How does a small protein grip a greasy patch bordered by charge? On this target, a DUF3990 domain-containing protein from Clostridium, helices present leucines, isoleucines and a tyrosine alongside acidic residues and lysines. A binder has to cover the hydrocarbon while leaving the charged groups with water or a suitable partner.

Target sequence: MDNEKRTFIGYHGTDYEGAQCILKFKNFNLSSNDNEWLGTGIYFFIDKNKNKAITNAHKWTKNYKHFKFYRILKSVITIDSNKILDFDNEILRDLYHEYRHKKVEDTKKRGIDIETNKIKFDCQVINDICDTLGFLASKQQRYISVLEDKGVPNSEIPNCTILCARNNNLIDKNSIKVQKGGSNYG

The starting design, a 70-residue minibinder: MTEEERQARRDERTIDRLIDYLRRSDGPFDTVARAIAIVAFGMVIDGEFSAEGFHALMERIAAVREARER

Here is the predicted structure of the unmutated complex.
Amino acid sequence: MDNEKRTFIGYHGTDYEGAQCILKFKNFNLSSNDNEWLGTGIYFFIDKNKNKAITNAHKWTKNYKHFKFYRILKSVITIDSNKILDFDNEILRDLYHEYRHKKVEDTKKRGIDIETNKIKFDCQVINDICDTLGFLASKQQRYISVLEDKGVPNSEIPNCTILCARNNNLIDKNSIKVQKGGSNYG
Amino acid sequence: MTEEERQARRDERTIDRLIDYLRRSDGPFDTVARAIAIVAFGMVIDGEFSAEGFHALMERIAAVREARER
Repeated sequence: MDNEKRTFIGYHGTDYEGAQCILKFKNFNLSSNDNEWLGTGIYFFIDKNKNKAITNAHKWTKNYKHFKFYRILKSVITIDSNKILDFDNEILRDLYHEYRHKKVEDTKKRGIDIETNKIKFDCQVINDICDTLGFLASKQQRYISVLEDKGVPNSEIPNCTILCARNNNLIDKNSIKVQKGGSNYG
Repeated sequence: MTEEERQARRDERTIDRLIDYLRRSDGPFDTVARAIAIVAFGMVIDGEFSAEGFHALMERIAAVREARER
């Protein structure tokens, strides 16, 4: 079968106003900020354990986004399986690192300063690969901070799975539902 | 024949050659497959192969792996 599709149940953490816009227009804002390492797109927690994915999305809104009022939106995402830059695939991981090395070498040859912010640099590399090869999403296991205590270091061992969907067409607009909401600070 | 059809034929010839190399190789399958994917991506960057060709190549590599595992 030429075009197998994968379906994910994803949980997107946003603020109250963002959720209202998404629900009204059935359209997510693509990430435009410099702080999202997995490329430009819409970020979902896709852990198969539902409670884990919901918790991770919530902690993201608190510990990374610092939203006062948060919402977790459940969505169904469907992607041609061959169009996912999936870092669980060792060939794709090796391709990523080879391109990253080439980008560093090419940048140095041109006398241009290399981007020193890790998150921005990884985002540039992933966007380059996805733009070149037509990937529609990127997918990674990683660690995110879920503990409330300040000063606790991040672990190198992953605790979540994240999908960056690079356009809204991948999301079933009729599936978008509020899963959870509340206040992060009270 | 359109230019798109000419490109698809060139891509298919490239795929056939790379897959033939994969099948003939005595090296570890994963090592050779990774090398082929990296070379193919470099060819896309250089304009010698298409993104569609790259994905078709990756599907063919997966098919060869599955056939060997039987």

All structures and binding effects here come from computation, and none has been measured.

The binder meets the target with its second and third helices. Each step makes one or more replacements in the incumbent, the best design so far. Binder residues discussed here lie between positions 30 and 65; all others belong to the target.

## Step 1: Ala51

Problem: What happens when Ala51, on helix 3, changes to Phe?

Solution: The predicted effect is strongly negative, so Ala51 stays. Its methyl group rests against target Leu133, whereas the Phe variant has no reliably predicted binding position. A ring may simply not fit here.

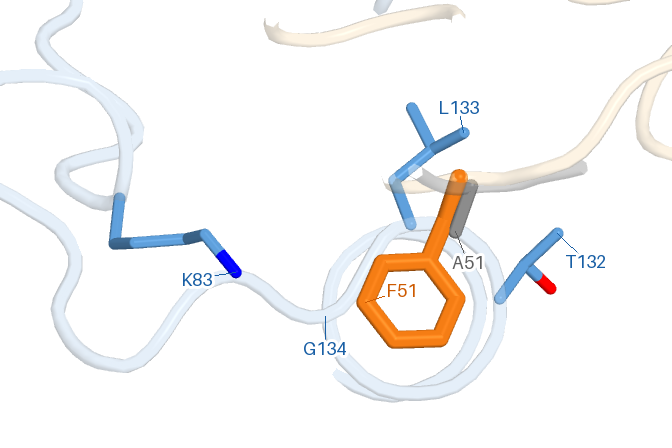
Ala51 to Phe near target Lys83, Thr132 and Leu133, with the old side chain gray, the new one orange and target residues blue. Dashes in these pictures mark polar contacts in a single prediction; the text goes by what most predictions agree on, which may be fewer bonds.

## Step 2: Arg34

Problem: How does Arg34 to Ile, on helix 2, fare?

Solution: The modelled interface deteriorates, and the incumbent stands. Arginine forms salt bridges with target Glu90 and Asp94. Isoleucine still touches Ile91 and Asp94 but cannot pair with either charge, which probably explains the loss.

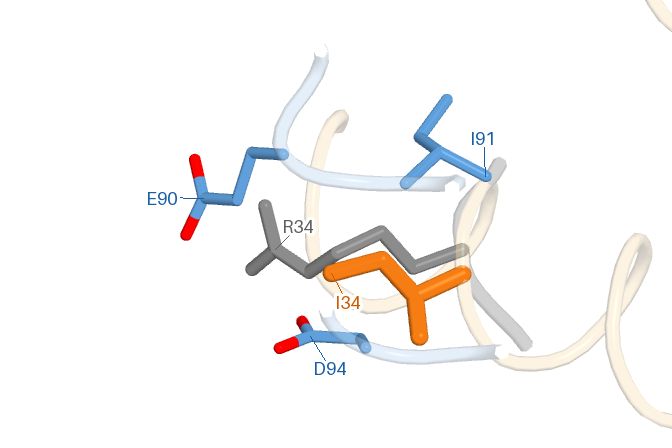
Arg34 to Ile beside target Glu90, Ile91 and Asp94.

## Step 3: Phe54

Problem: What does Phe54 to Val do on helix 3?

Solution: The modelled interface deteriorates sharply, and Phe54 is retained. Its ring lies against target Leu95 and Leu133; with valine, the binder cannot be placed with confidence. Valine is also hydrophobic, but is probably too short to span the leucines.

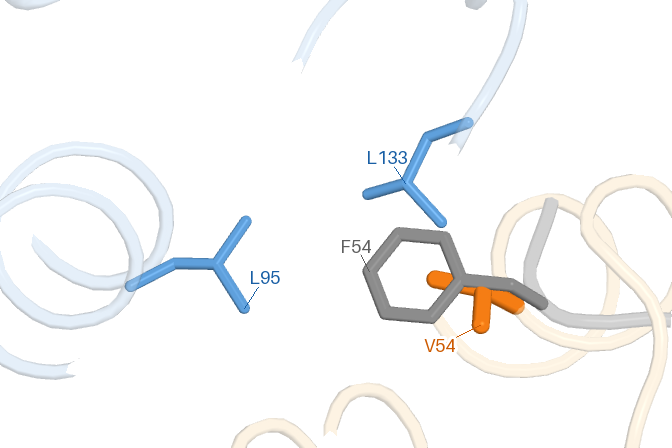
Phe54 to Val with target Leu95 and Leu133.

## Step 4: Asp30

Problem: What follows from Asp30 to Leu, on helix 2?

Solution: The predicted effect is positive, and Leu30 joins the incumbent. Aspartate has no stable contact, while leucine settles against target Glu90 and Ile91. The benefit may come from covering Ile91 and from removing a negative charge near Glu90.

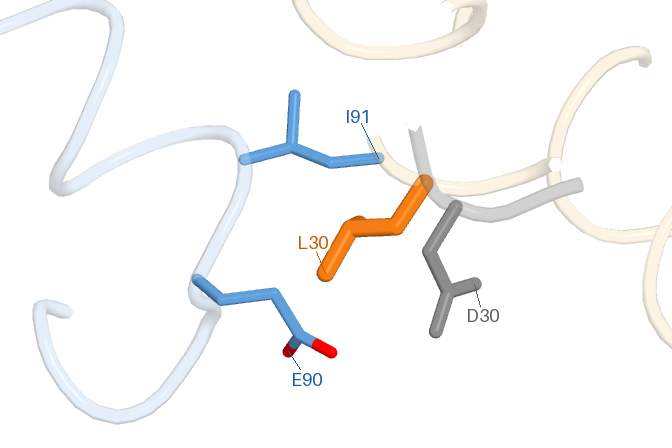
Asp30 to Leu beside target Glu90 and Ile91.

## Step 5: Ile38 and Val44

Problem: How do Ile38 to Ser and Val44 to Phe combine on helix 2?

Solution: Their predicted effect is strongly negative, and neither is kept. Ser38 trades packing against target Glu98 for a hydrogen bond. Phe44 touches Thr132 and Leu133 as valine does, but binder Phe41 loses Ile129 and Thr132. Despite contacts gained elsewhere, the new ring may crowd its neighbour, though neither replacement is tested alone.

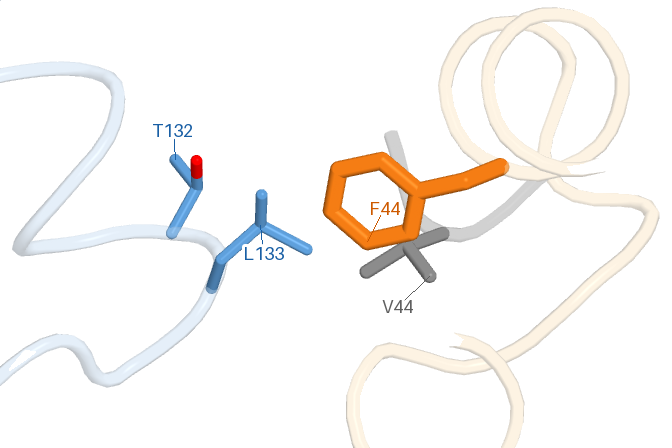
Val44 to Phe against target Thr132 and Leu133.

## Step 6: Phe54 and Glu59

Problem: What about Phe54 to Tyr with Glu59 to Met, both on helix 3?

Solution: The modelled interface deteriorates, so both are dropped. Tyr54 keeps target Leu133 but loses Leu95, and Met59 touches Asp2 in place of glutamate's hydrogen bond to Asn82. A hydroxyl among leucines could be costly, as could the missing bond.

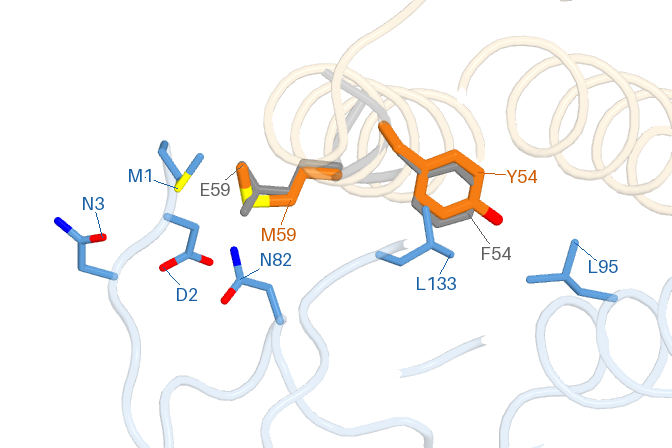
Phe54 to Tyr and Glu59 to Met, with target Asp2, Asn82, Leu95 and Leu133.

## Step 7: Ile38 and Gly42

Problem: How does helix 2 respond to Ile38 to Tyr plus Gly42 to Met?

Solution: The modelled interface improves, and both carry forward. Isoleucine touches only target Glu98, while tyrosine also reaches Leu95 and Tyr99. Methionine lies against Tyr99 and Lys102, where glycine makes no lasting contact. Together they plausibly bury more of this target helix, including the hydrocarbon stems of its charged residues.

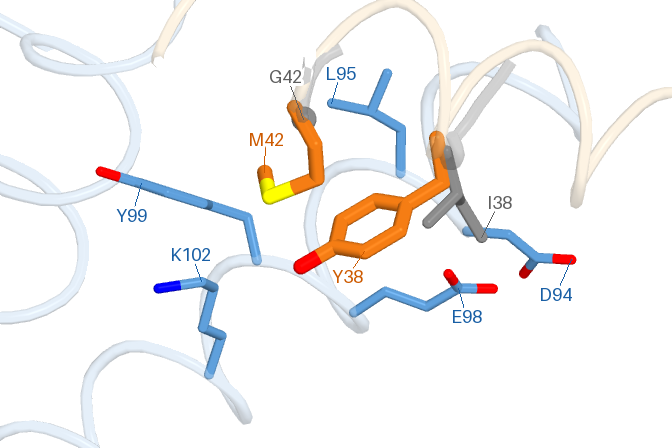
Ile38 to Tyr and Gly42 to Met along target Leu95, Glu98, Tyr99 and Lys102.

## Step 8: Arg34 and Glu59

Problem: What comes of Arg34 to Ser with Glu59 to Gln?

Solution: The predicted effect is positive, making this the incumbent. Ser34 hydrogen-bonds to target Asp94, giving up arginine's salt bridge there and its contact with Ile91. Gln59 only grazes Asp2 and Asn82, without glutamate's hydrogen bond. These contacts do not readily explain the gain, although serine, unlike isoleucine in step 2, still offers Asp94 a polar partner.

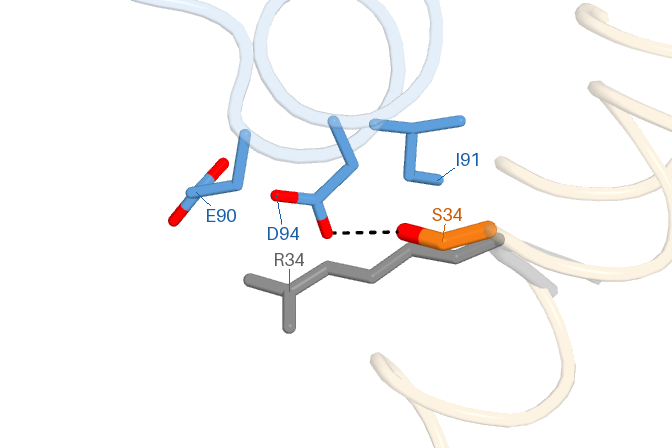
Arg34 to Ser near target Glu90, Ile91 and Asp94.

## Step 9: Val44 and Gln59

Problem: Where does Val44 to Ile with Gln59 to Pro lead?

Solution: The pair has a negative predicted effect and is discarded. Ile44 keeps target Thr132 but loses Leu133, Pro59 loses glutamine's faint contacts, and binder Met42 and Ile45 leave Tyr99. Proline lacks a backbone amide hydrogen and may disturb helix 3, but either replacement could be responsible.

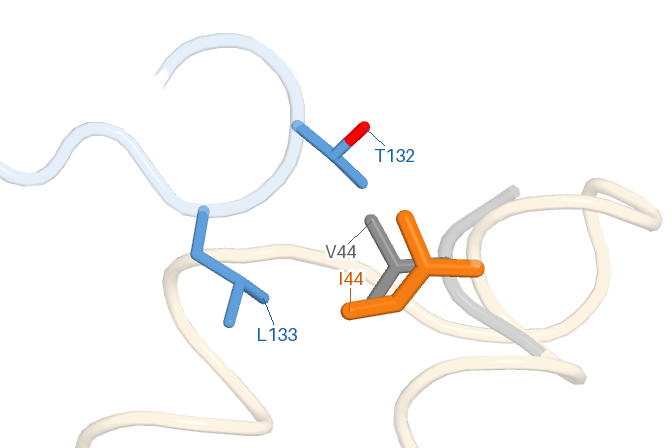
Val44 to Ile beside target Thr132 and Leu133.

## Step 10: Ser34 and Tyr38

Problem: What if Ser34 to Arg and Tyr38 to Ile restore the starting residues?

Solution: The modelled interface deteriorates, so Ser34 and Tyr38 remain. Arginine regains its salt bridge to target Asp94. Ile38 touches Leu95 and Glu98 but misses Tyr99, which binder Met42 also loses. Uncovering Tyr99 may outweigh the recovered charge pair.

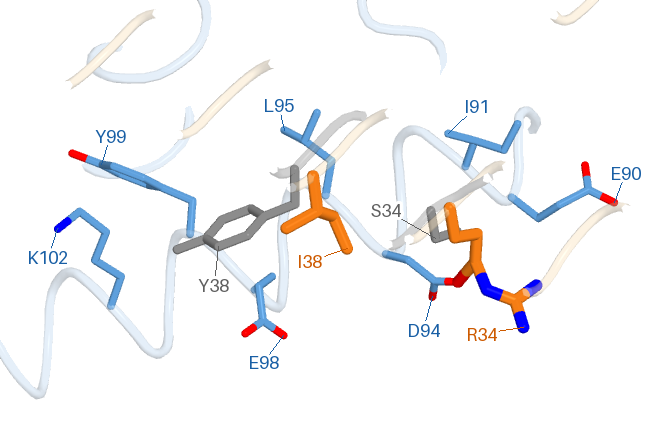
Ser34 to Arg and Tyr38 to Ile, with target Asp94, Leu95, Glu98 and Tyr99.

## Step 11: Phe54 again

Problem: How does Phe54 to Val behave in the present incumbent?

Solution: The predicted effect is negative, though less severe than in step 3, and Phe54 stays. This time the binder can be placed, with valine touching target Leu133 but not Leu95. That supports the idea that it lacks reach.

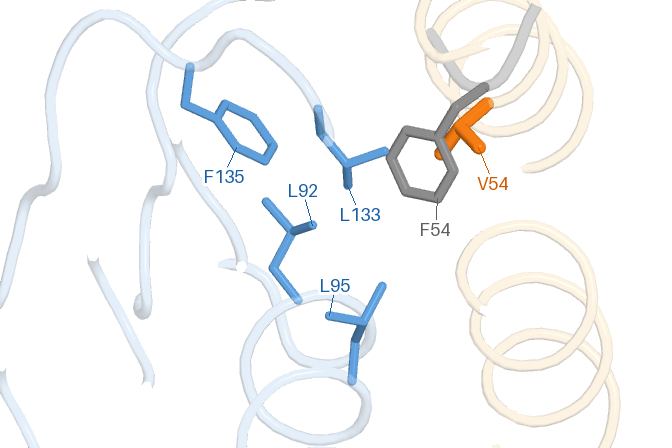
Phe54 to Val among target Leu92, Leu95, Leu133 and Phe135.

## Step 12: Met42 and Phe54

Problem: What results from Met42 to Ile with Phe54 to Trp?

Solution: The predicted effect is roughly neutral, and the incumbent holds. Trp54 keeps target Leu95 and Leu133 and adds Leu92 and Phe135, while Ile42 keeps Lys102 but loses Tyr99. Binder His55 also leaves Lys83, and Met58 leaves Leu92. Gains and losses may cancel.

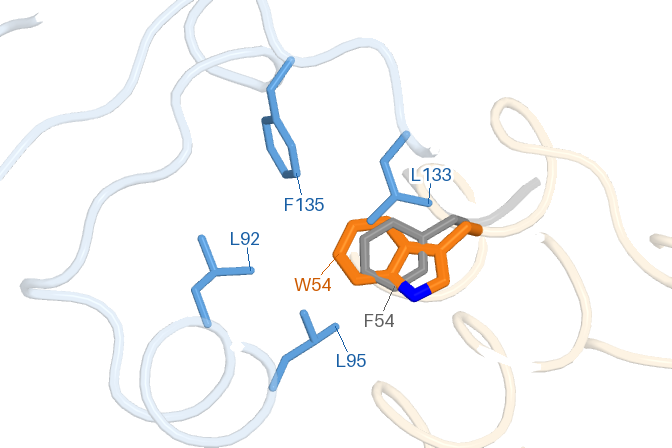
Phe54 to Trp among target Leu92, Leu95, Leu133 and Phe135.

## Step 13: Phe41 and Met42

Problem: What happens when helix 2 neighbours swap, Phe41 to Met and Met42 to Phe?

Solution: The modelled interface deteriorates, and the swap is rejected. Position 41 still meets target Leu95, Tyr99, Ile129, Thr132 and Leu133, and position 42 still meets Tyr99 and Lys102. However, binder Tyr38 and Ile45 lose Tyr99, suggesting that the altered shapes unsettle nearby packing.

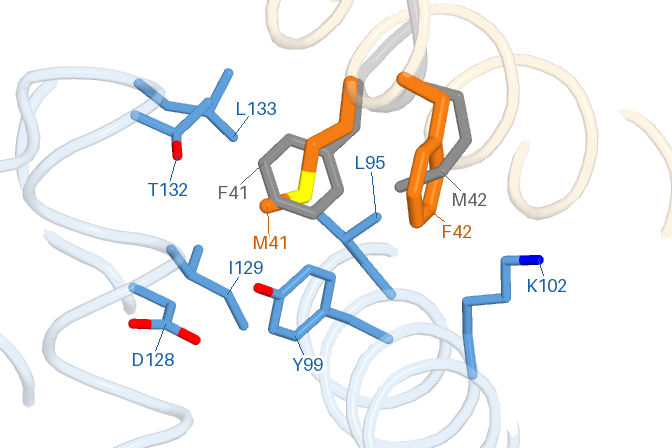
Phe41 to Met and Met42 to Phe, with target Leu95, Tyr99, Lys102, Ile129 and Leu133.

## Step 14: Phe41

Problem: What does Phe41 to Trp do on its own?

Solution: A large negative effect is predicted, leaving Phe41 in place. Tryptophan keeps most of the same partners and hydrogen-bonds to target Thr132, but binder Val44 loses Thr132, and Met42 and Ile45 lose Tyr99. The larger ring probably props its neighbours away from the target.

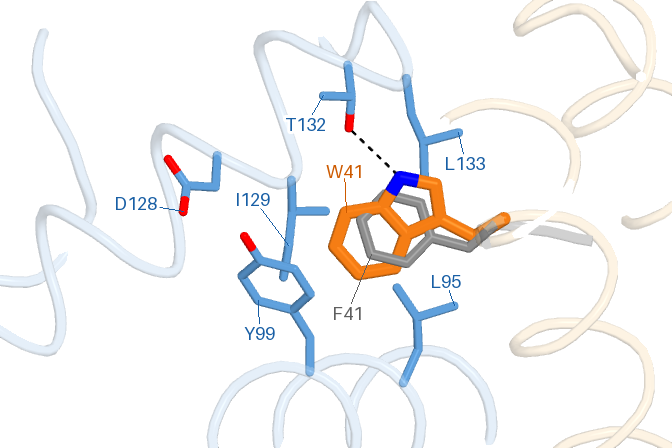
Phe41 to Trp amid target Leu95, Tyr99, Ile129, Thr132 and Leu133.

## Step 15: Tyr38 and His55

Problem: How does Tyr38 to Asn fare alongside His55 to Glu?

Solution: The modelled interface deteriorates, and neither is adopted. Asn38 keeps target Glu98 but loses Tyr99. On helix 3, histidine hydrogen-bonds to the backbone of target Asn82 and Leu133 and rests against Lys83 and Phe135. Glutamate bonds to Asn82 and forms a salt bridge with Lys83, but loses Leu133 and Phe135. The new charge pair apparently cannot offset the combined losses.

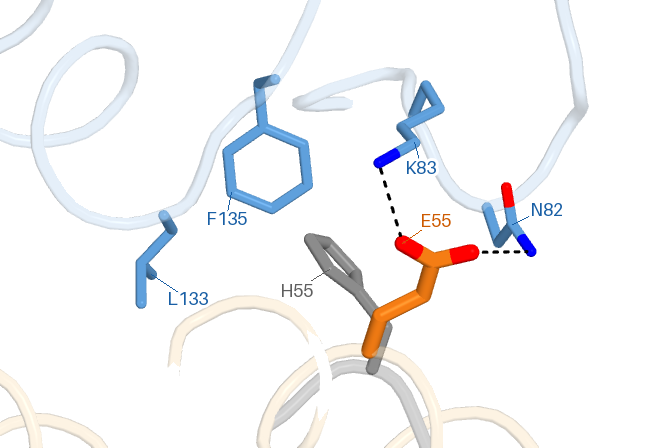
His55 to Glu near target Asn82, Lys83, Leu133 and Phe135.

## What this target wants

The best design is the incumbent from step 8: MTEEERQARRDERTIDRLIDYLRRSDGPFLTVASAIAYVAFMMVIDGEFSAEGFHALMQRIAAVREARER

It carries Asp30 to Leu, Arg34 to Ser, Ile38 to Tyr, Gly42 to Met and Glu59 to Gln. Its modelled interface improves greatly on the start and is predicted with confidence.

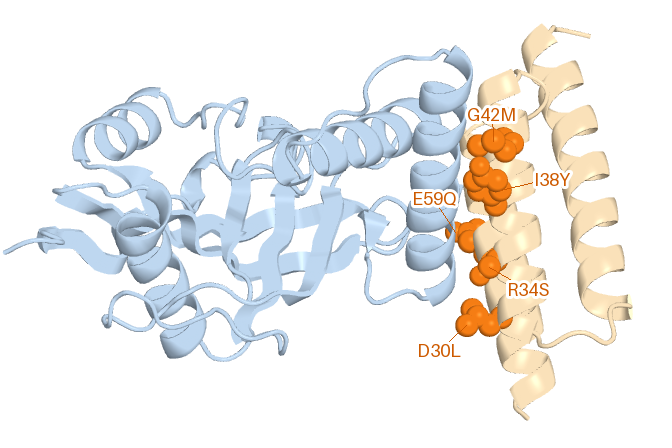
The final complex, with the target pale blue, the binder pale orange and side chains that differ from the start as orange spheres.

The predictions favor an aromatic core, with binder Phe41 and Phe54 against target Leu95 and Leu133. Position 41 does best as phenylalanine, while 54 may also accept tryptophan. Beside them, they favor compact Ala51 and Val44.

Around that core, they favor Leu30 over target Ile91, and long side chains, Tyr38 and Met42, over target Tyr99. The preferred polar contacts are a partner for target Asp94 at position 34 and His55 against the target backbone. The evidence for Ser34 and for positions 38, 42, 44, 55 and 59 comes only from paired replacements.

The predictions disfavor extra bulk at 41 and 51, valine at 54, isoleucine at 34 and, less certainly, larger residues at 44 or proline at 59. A new hydrogen bond or salt bridge seems a poor trade when the surrounding packing loosens.